Target, a plasmid stabilization system protein from Salegentibacter: MDYKIRILPRASLEISDALKWYSSRNLKAGKELLKDINLIYNLLRFDPYLFSEIKKGYRQVPLKKFPFLIIYRIFKDQILIQSVFNTHQNPTKKP

Starting minibinder, 79 residues: SNFFEDEEELLELVLNGNYYPFIEAFFNGVEEPTEEELQDMIDFIDILIDKYRSEGDTAQVEALESIKKDIEKEKAKLQ

Predicted starting complex, target first:
Amino acid sequence: MDYKIRILPRASLEISDALKWYSSRNLKAGKELLKDINLIYNLLRFDPYLFSEIKKGYRQVPLKKFPFLIIYRIFKDQILIQSVFNTHQNPTKKP
Amino acid sequence: SNFFEDEEELLELVLNGNYYPFIEAFFNGVEEPTEEELQDMIDFIDILIDKYRSEGDTAQVEALESIKKDIEKEKAKLQ
């Protein structure tokens, strides 16, 4: 099944902010974050249903090396990336 | 479409404030996983299996074991 990744505006901003934060400190850290995100996207393209729902329609998966959760939904042949949440931030901001 | 050659190109754009629309384009422009990327997926799945086994979630462990076998088959095709 050929799933397409769609990154919604909130998630796009959150990924950009995270990449900027890590890359400005150490370019290697920014590259590792990209690699970690891409690892998750590859898993999701193999089987987006792999991870159980946390609530109706919403699923989450942690990054391997970085303290982020990817929150996503499945819509037809699309994987909708809703949010990329930093687990070390204030939990009241979790979507 | 703007196809990036490597991660440094994207990171330079992000550092310069030129992140959108390049984030989505970068990830949708990624080709089939390399052998190294498939191995990274297998390694992460093993970490997740240990976690869910310790939590007693046998259904999640079985799902992870099943996809691991599929990824191992894909990796073997590249060797």

Binder helix 1 lies against target L19, L27, K31 and L34, while helix 2 reaches target Y41 and the I5–I7 strand. Helices 3 and 4 cover a largely hydrophobic target surface including L39, L43, F46 and L50. All structures and binding outcomes here are computed, not measured.

## Variant 1

The E7D+E37F+I45M variant will presumably bind much more weakly than the starting design, our initial working design. It has no reliable pose. Originally, binder E7 touches target L34, I45 meets target L43, and E37 grazes target N38 and N42. A phenyl ring may suit those polar amides poorly, but any of the substitutions could be responsible.

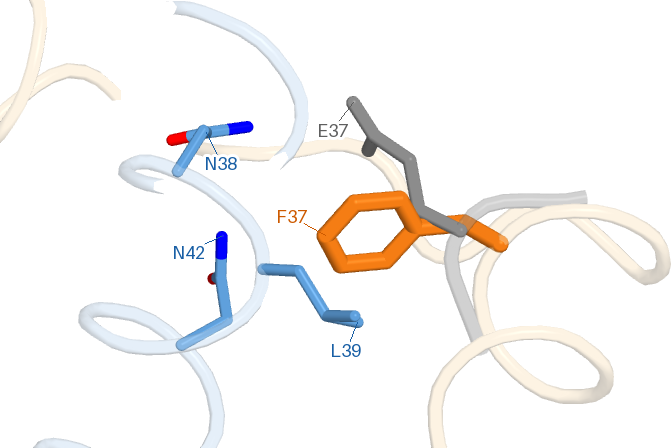
E37F beside target N38, L39 and N42, with the old side chain gray, the new orange and target residues blue. Here and below, any dashes link polar atoms that lie close in one sampled model; the discussion ignores those that don't recur across predictions.

## Variant 2

For predicted binding, E8W+M41L+I71F is strongly detrimental, leaving no dependable pose. Tryptophan cannot keep binder E8's salt bridge to target K31. Binder M41 and I71 both originally touch target F46, where a branched leucine or bulky phenylalanine might fit badly.

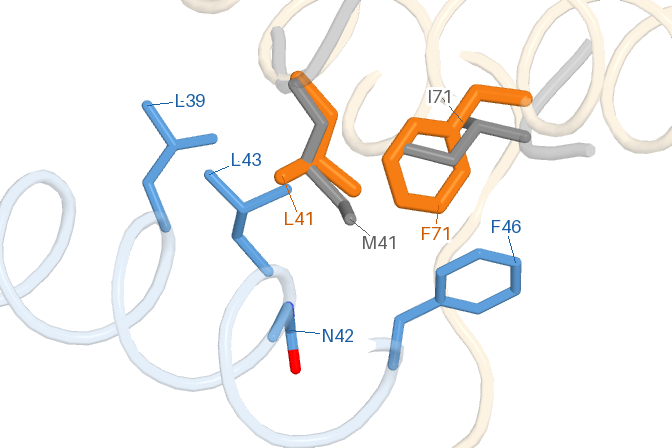
M41L and I71F with target L39, N42, L43 and F46.

## Variant 3

Against the working design, E7Y+F44Y+E74V is predicted to be worse. Binder Y44 gains hydrogen bonds to the target backbone at P62 and L63, and V74 still touches target F46. Binder Y7 now reaches target K31, while E8 stops packing against target L27 and K31, and L11 leaves target L19. Disturbing helix 1 may outweigh the new bonds.

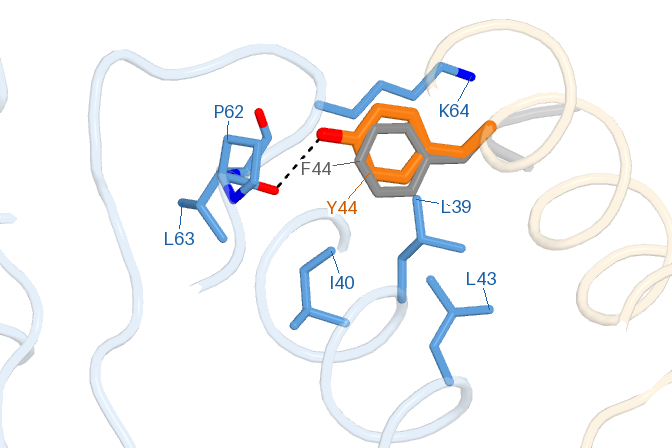
F44Y among target L39, I40, L43 and P62–K64.

## Variant 4

L10M+E24I+I71T is expected to bind far more weakly than the working design. Its placement is uncertain, so only the old contacts help: binder L10 on target L34, E24 on target R6 and I7, and I71 on target F46. Removing an acid beside arginine and putting a polar residue beside phenylalanine are both plausible costs.

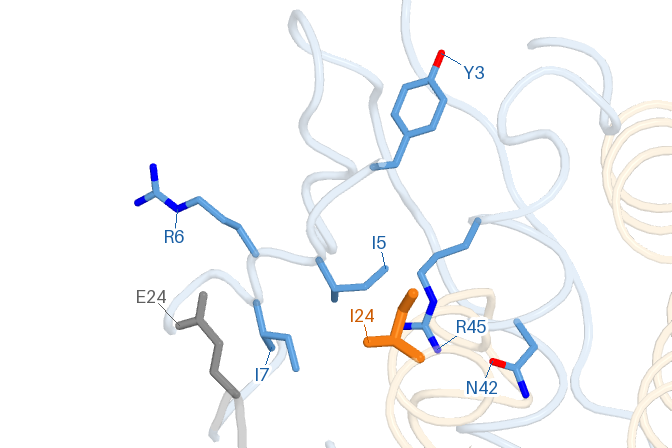
E24I laid onto the earlier design's pose, near target I5, R6 and I7.

## Variant 5

For modelled binding, Y19N+N28Q+F44Y is neutral. Binder N19 replaces packing against target L13 and S16 with a hydrogen bond to that serine, and Q28 preserves the bond to target I5's backbone. The hydroxyl of binder Y44 can reach the target backbone at P62, but the combination brings no net gain.

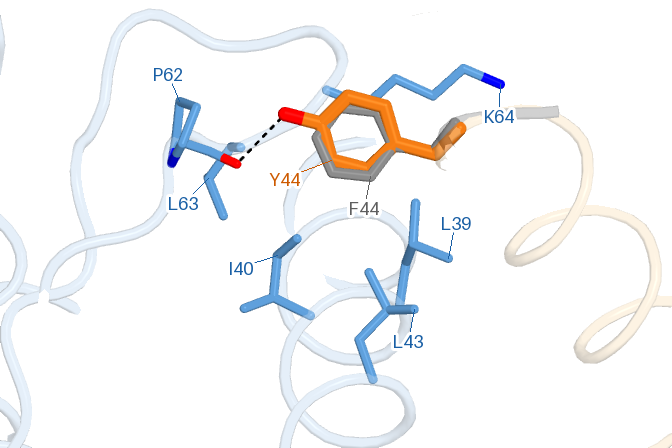
F44Y with target L39, I40, L43 and P62–K64.

## Variant 6

Compared with the working design, V14L+F44Y+I67R comes out better in prediction. Binder R67 keeps isoleucine's contacts with target F46 and L50 and adds a salt bridge to target D47. Arginine plausibly suits this spot because its aliphatic stem can pack while its charged tip reaches the acid.

Binder Y44 hydrogen-bonds to the target backbone at P62 and L63, and L14's contacts narrow to target L19. Since F44Y also appears in worse and neutral variants, I67R is an attractive explanation, though it is not isolated. All three substitutions enter the working design.

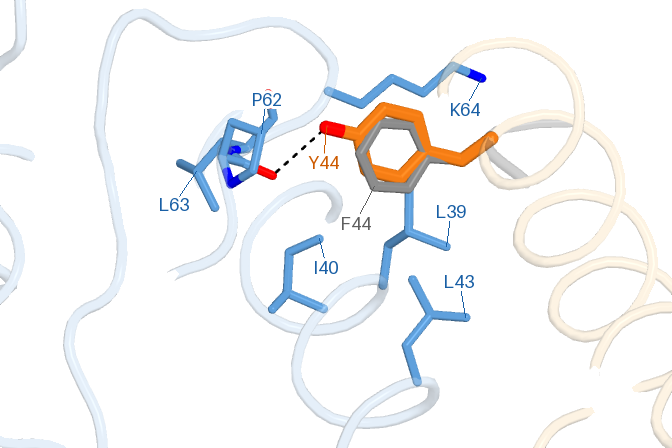
F44Y next to target P62–K64, L39, I40 and L43.

## Variant 7

L15K+M41Q+Q60I will presumably bind much more weakly than the new working design. Binder K15 loses leucine's hold on target K20, S23 and S24, and Q41 retains only target L43. Binder I60 cannot make glutamine's hydrogen bonds to target S52 and the L50 backbone. The binder's R67 salt bridge disappears too, suggesting widespread loosening.

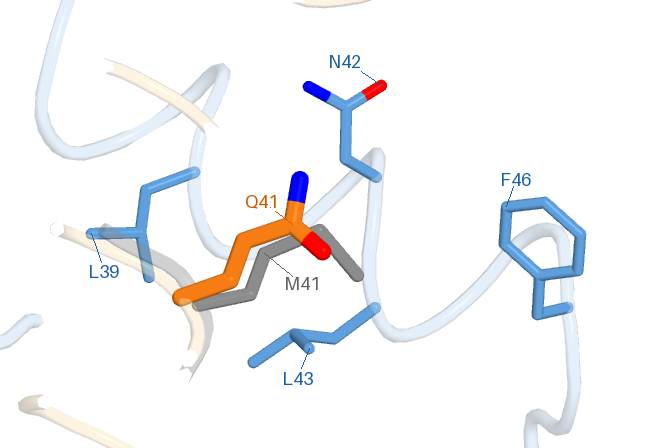
M41Q with target L39, N42, L43 and F46.

## Variant 8

L11H+G17Q+D70H is detrimental to computed binding. Binder L11 nestles among target L19, L27, G30, K31 and L34, whereas H11 finds no lasting contact, probably being too polar for this patch. Its neighbours E7 and E8 also lose packing. Binder H70 only brushes target F46, and Q17 loses glycine's marginal contact with target K20.

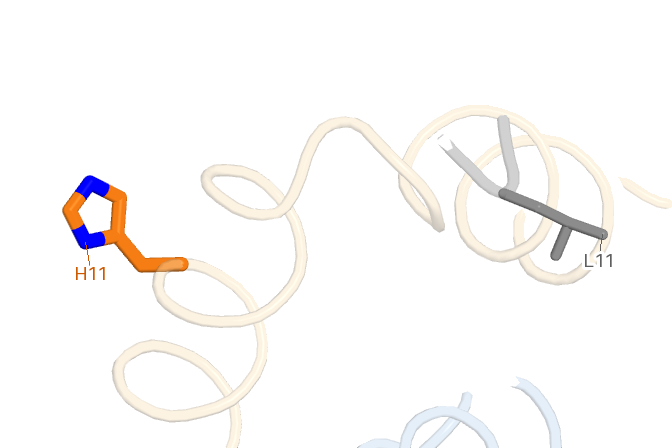
L11H with the old binder laid onto the new pose and no target residue close enough to draw.

## Variant 9

Set against the working design, E5S+E8D+N28Q is predicted to be equivalent. Binder position 5 stays off the interface, and D8 keeps the salt bridge to target K31 without glutamate's packing. Binder Q28 lets go of target I5, so that contact appears dispensable here.

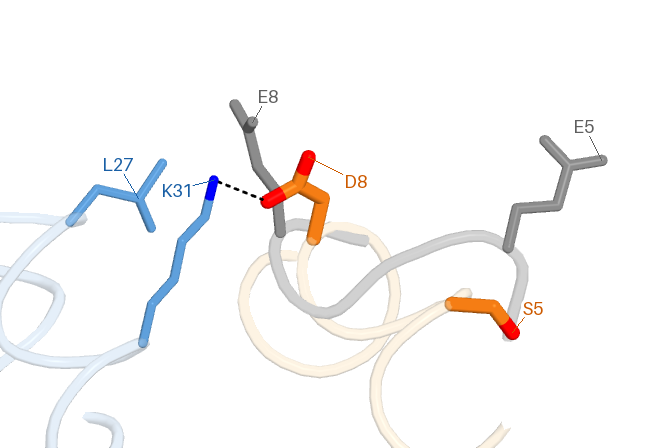
E8D and E5S with target L27 and K31.

## Variant 10

Y19N+E35A+E36I is expected to bind more strongly than the working design. The contacts do not explain why: binder N19 merely grazes target K20, A35 and I36 make no stable contact, and M41 actually loses target F46. Altered charge or helix stability might contribute. All three substitutions are carried forward.

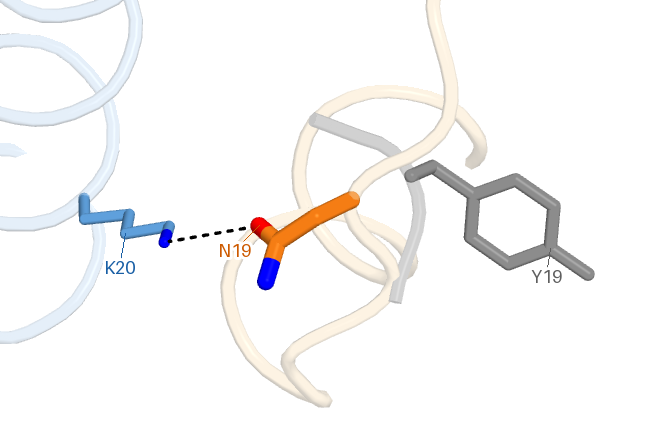
Y19N beside target K20.

## Variant 11

For predicted binding, E7P+L64F+I71L is neutral. The larger binder F64 keeps target L50 and adds F51, while L71 stays on target F46. Binder P7 largely gives up target L34, so gains and losses may cancel.

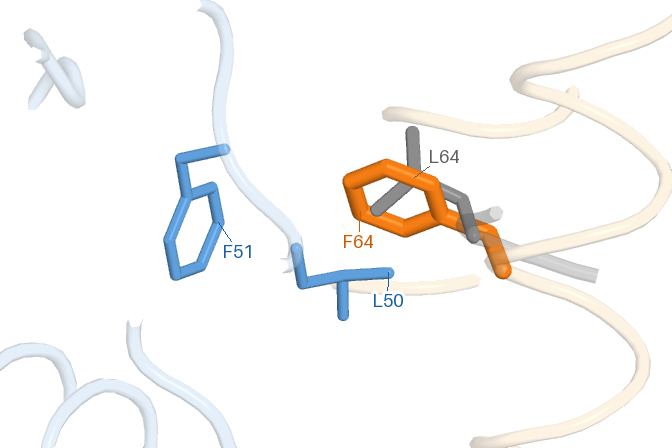
L64F with target L50 and F51.

## Variant 12

Relative to the working design, E24S+E37Q+M41F is computed to be far worse, with no trustworthy pose. Serine cannot reproduce binder E24's salt bridge to target R6. A rigid ring may also crowd target L39, N42 and L43, where the binder's flexible M41 fits. Binder E37 has only glancing contacts to lose.

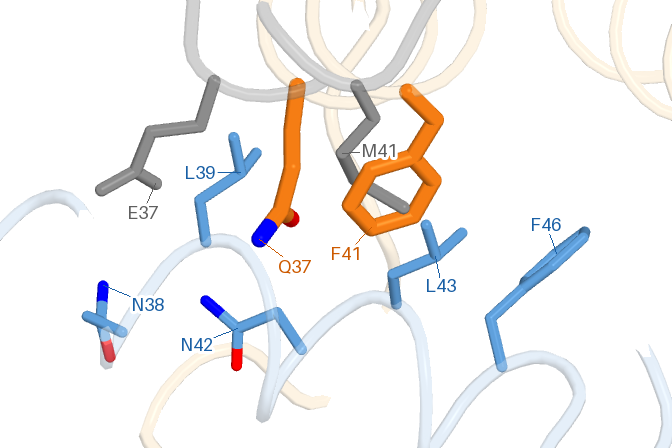
M41F and E37Q with target N38, L39, N42, L43 and F46.

## Variant 13

L14I+I36E+I71L will presumably bind on par with the working design. The isomer swaps keep binder position 14 on target L19 and K20, and position 71 on target F46. The restored binder E36 makes no steady contact, and the result suggests I36 is not essential to variant 10's gain.

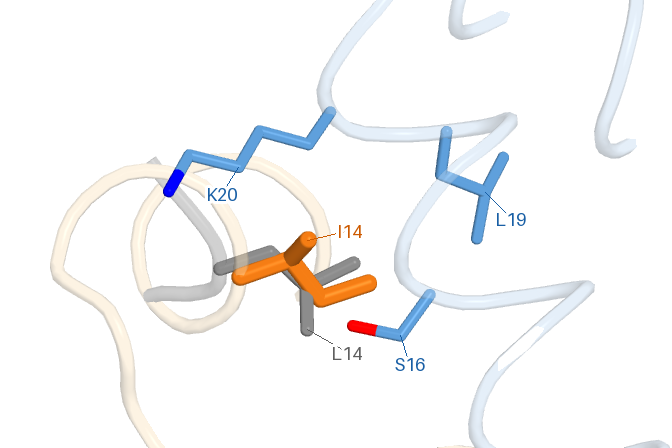
L14I with target S16, L19 and K20.

## Variant 14

E24Y+L48F+Y52I is severely detrimental to modelled binding. Binder Y24 loses both the salt bridge to target R6 and the hydrogen bond to target I7's backbone. Binder F48 keeps target F51 but loses P62, and I52 drops tyrosine's faint contact with both. Releasing the target strand is a likely contributor.

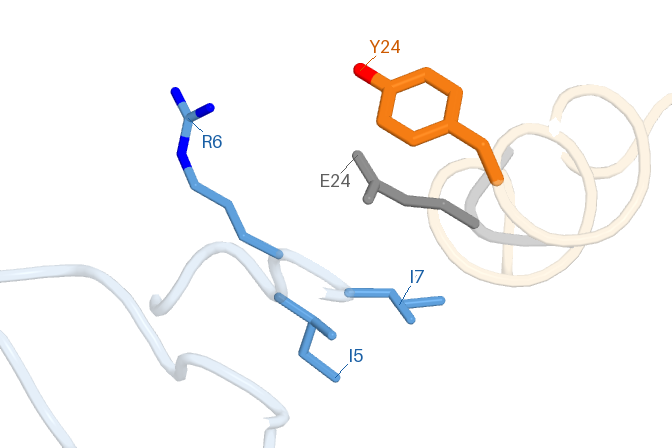
E24Y beside target I5, R6 and I7.

## Variant 15

Versus the working design, F4Y+F26Y+I71L is equivalent in prediction. Binder Y4 remains off the interface, Y26 settles more fully against target L34, and L71 again meets target F46. These conservative swaps seem to preserve the fit.

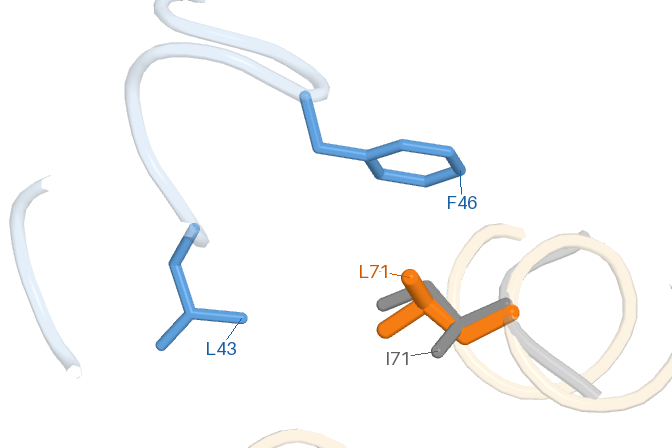
I71L with target L43 and F46.

## Variant 16

F4E+E8Q+D40M is expected to bind about as well as the working design. Binder E4 gains a salt bridge to target K35, while Q8 exchanges its predecessor's packing and salt bridge for a hydrogen bond to target K31. These effects may offset each other, and binder M40 only skims target L39.

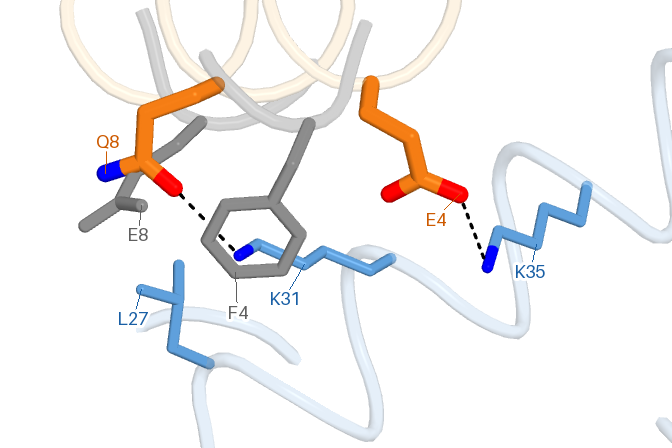
E8Q and F4E with target L27, K31 and K35.

## What the predictions favor

The best design combines V14L+F44Y+I67R with Y19N+E35A+E36I. It is predicted to bind better than the start, with a confidently modelled interface.

Final sequence: SNFFEDEEELLELLLNGNNYPFIEAFFNGVEEPTAIELQDMIDYIDILIDKYRSEGDTAQVEALESRKKDIEKEKAKLQ

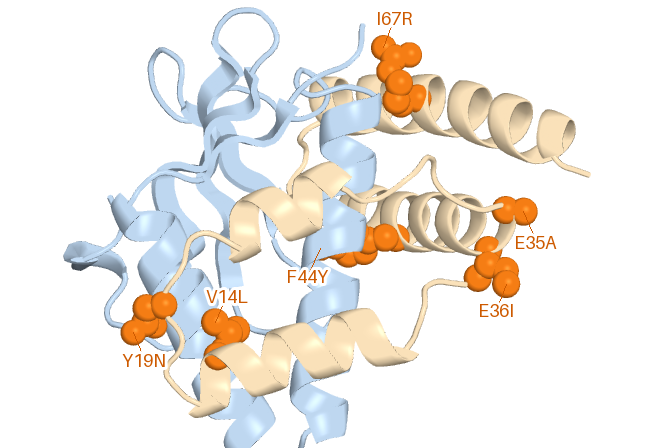
The final complex, with the target pale blue, the binder pale orange and side chains that differ from the start as orange spheres.

Because substitutions always come in groups, preferences at single positions are inferences. The predictions favor an extended hydrophobic face: binder L11 in the patch around target L19, L27 and L34, F27 against target I37 and Y41, and flexible M41 with I45 on target L43. Either leucine or isoleucine appears acceptable at binder positions 14 and 71.

Around that face, they favor matched polar groups: binder E24 at target R6, R67 at target D47, Q60 at target L50 and S52, and an acid or amide at position 8 facing target K31. Binder position 44 suits an aromatic ring, with tyrosine adding bonds to the target backbone.

The predictions argue against making binder L11, L15 or I71 polar, removing Q60's hydrogen bonds, or replacing E24 or M41. Every variant that changes either of those last two is predicted to bind far more weakly.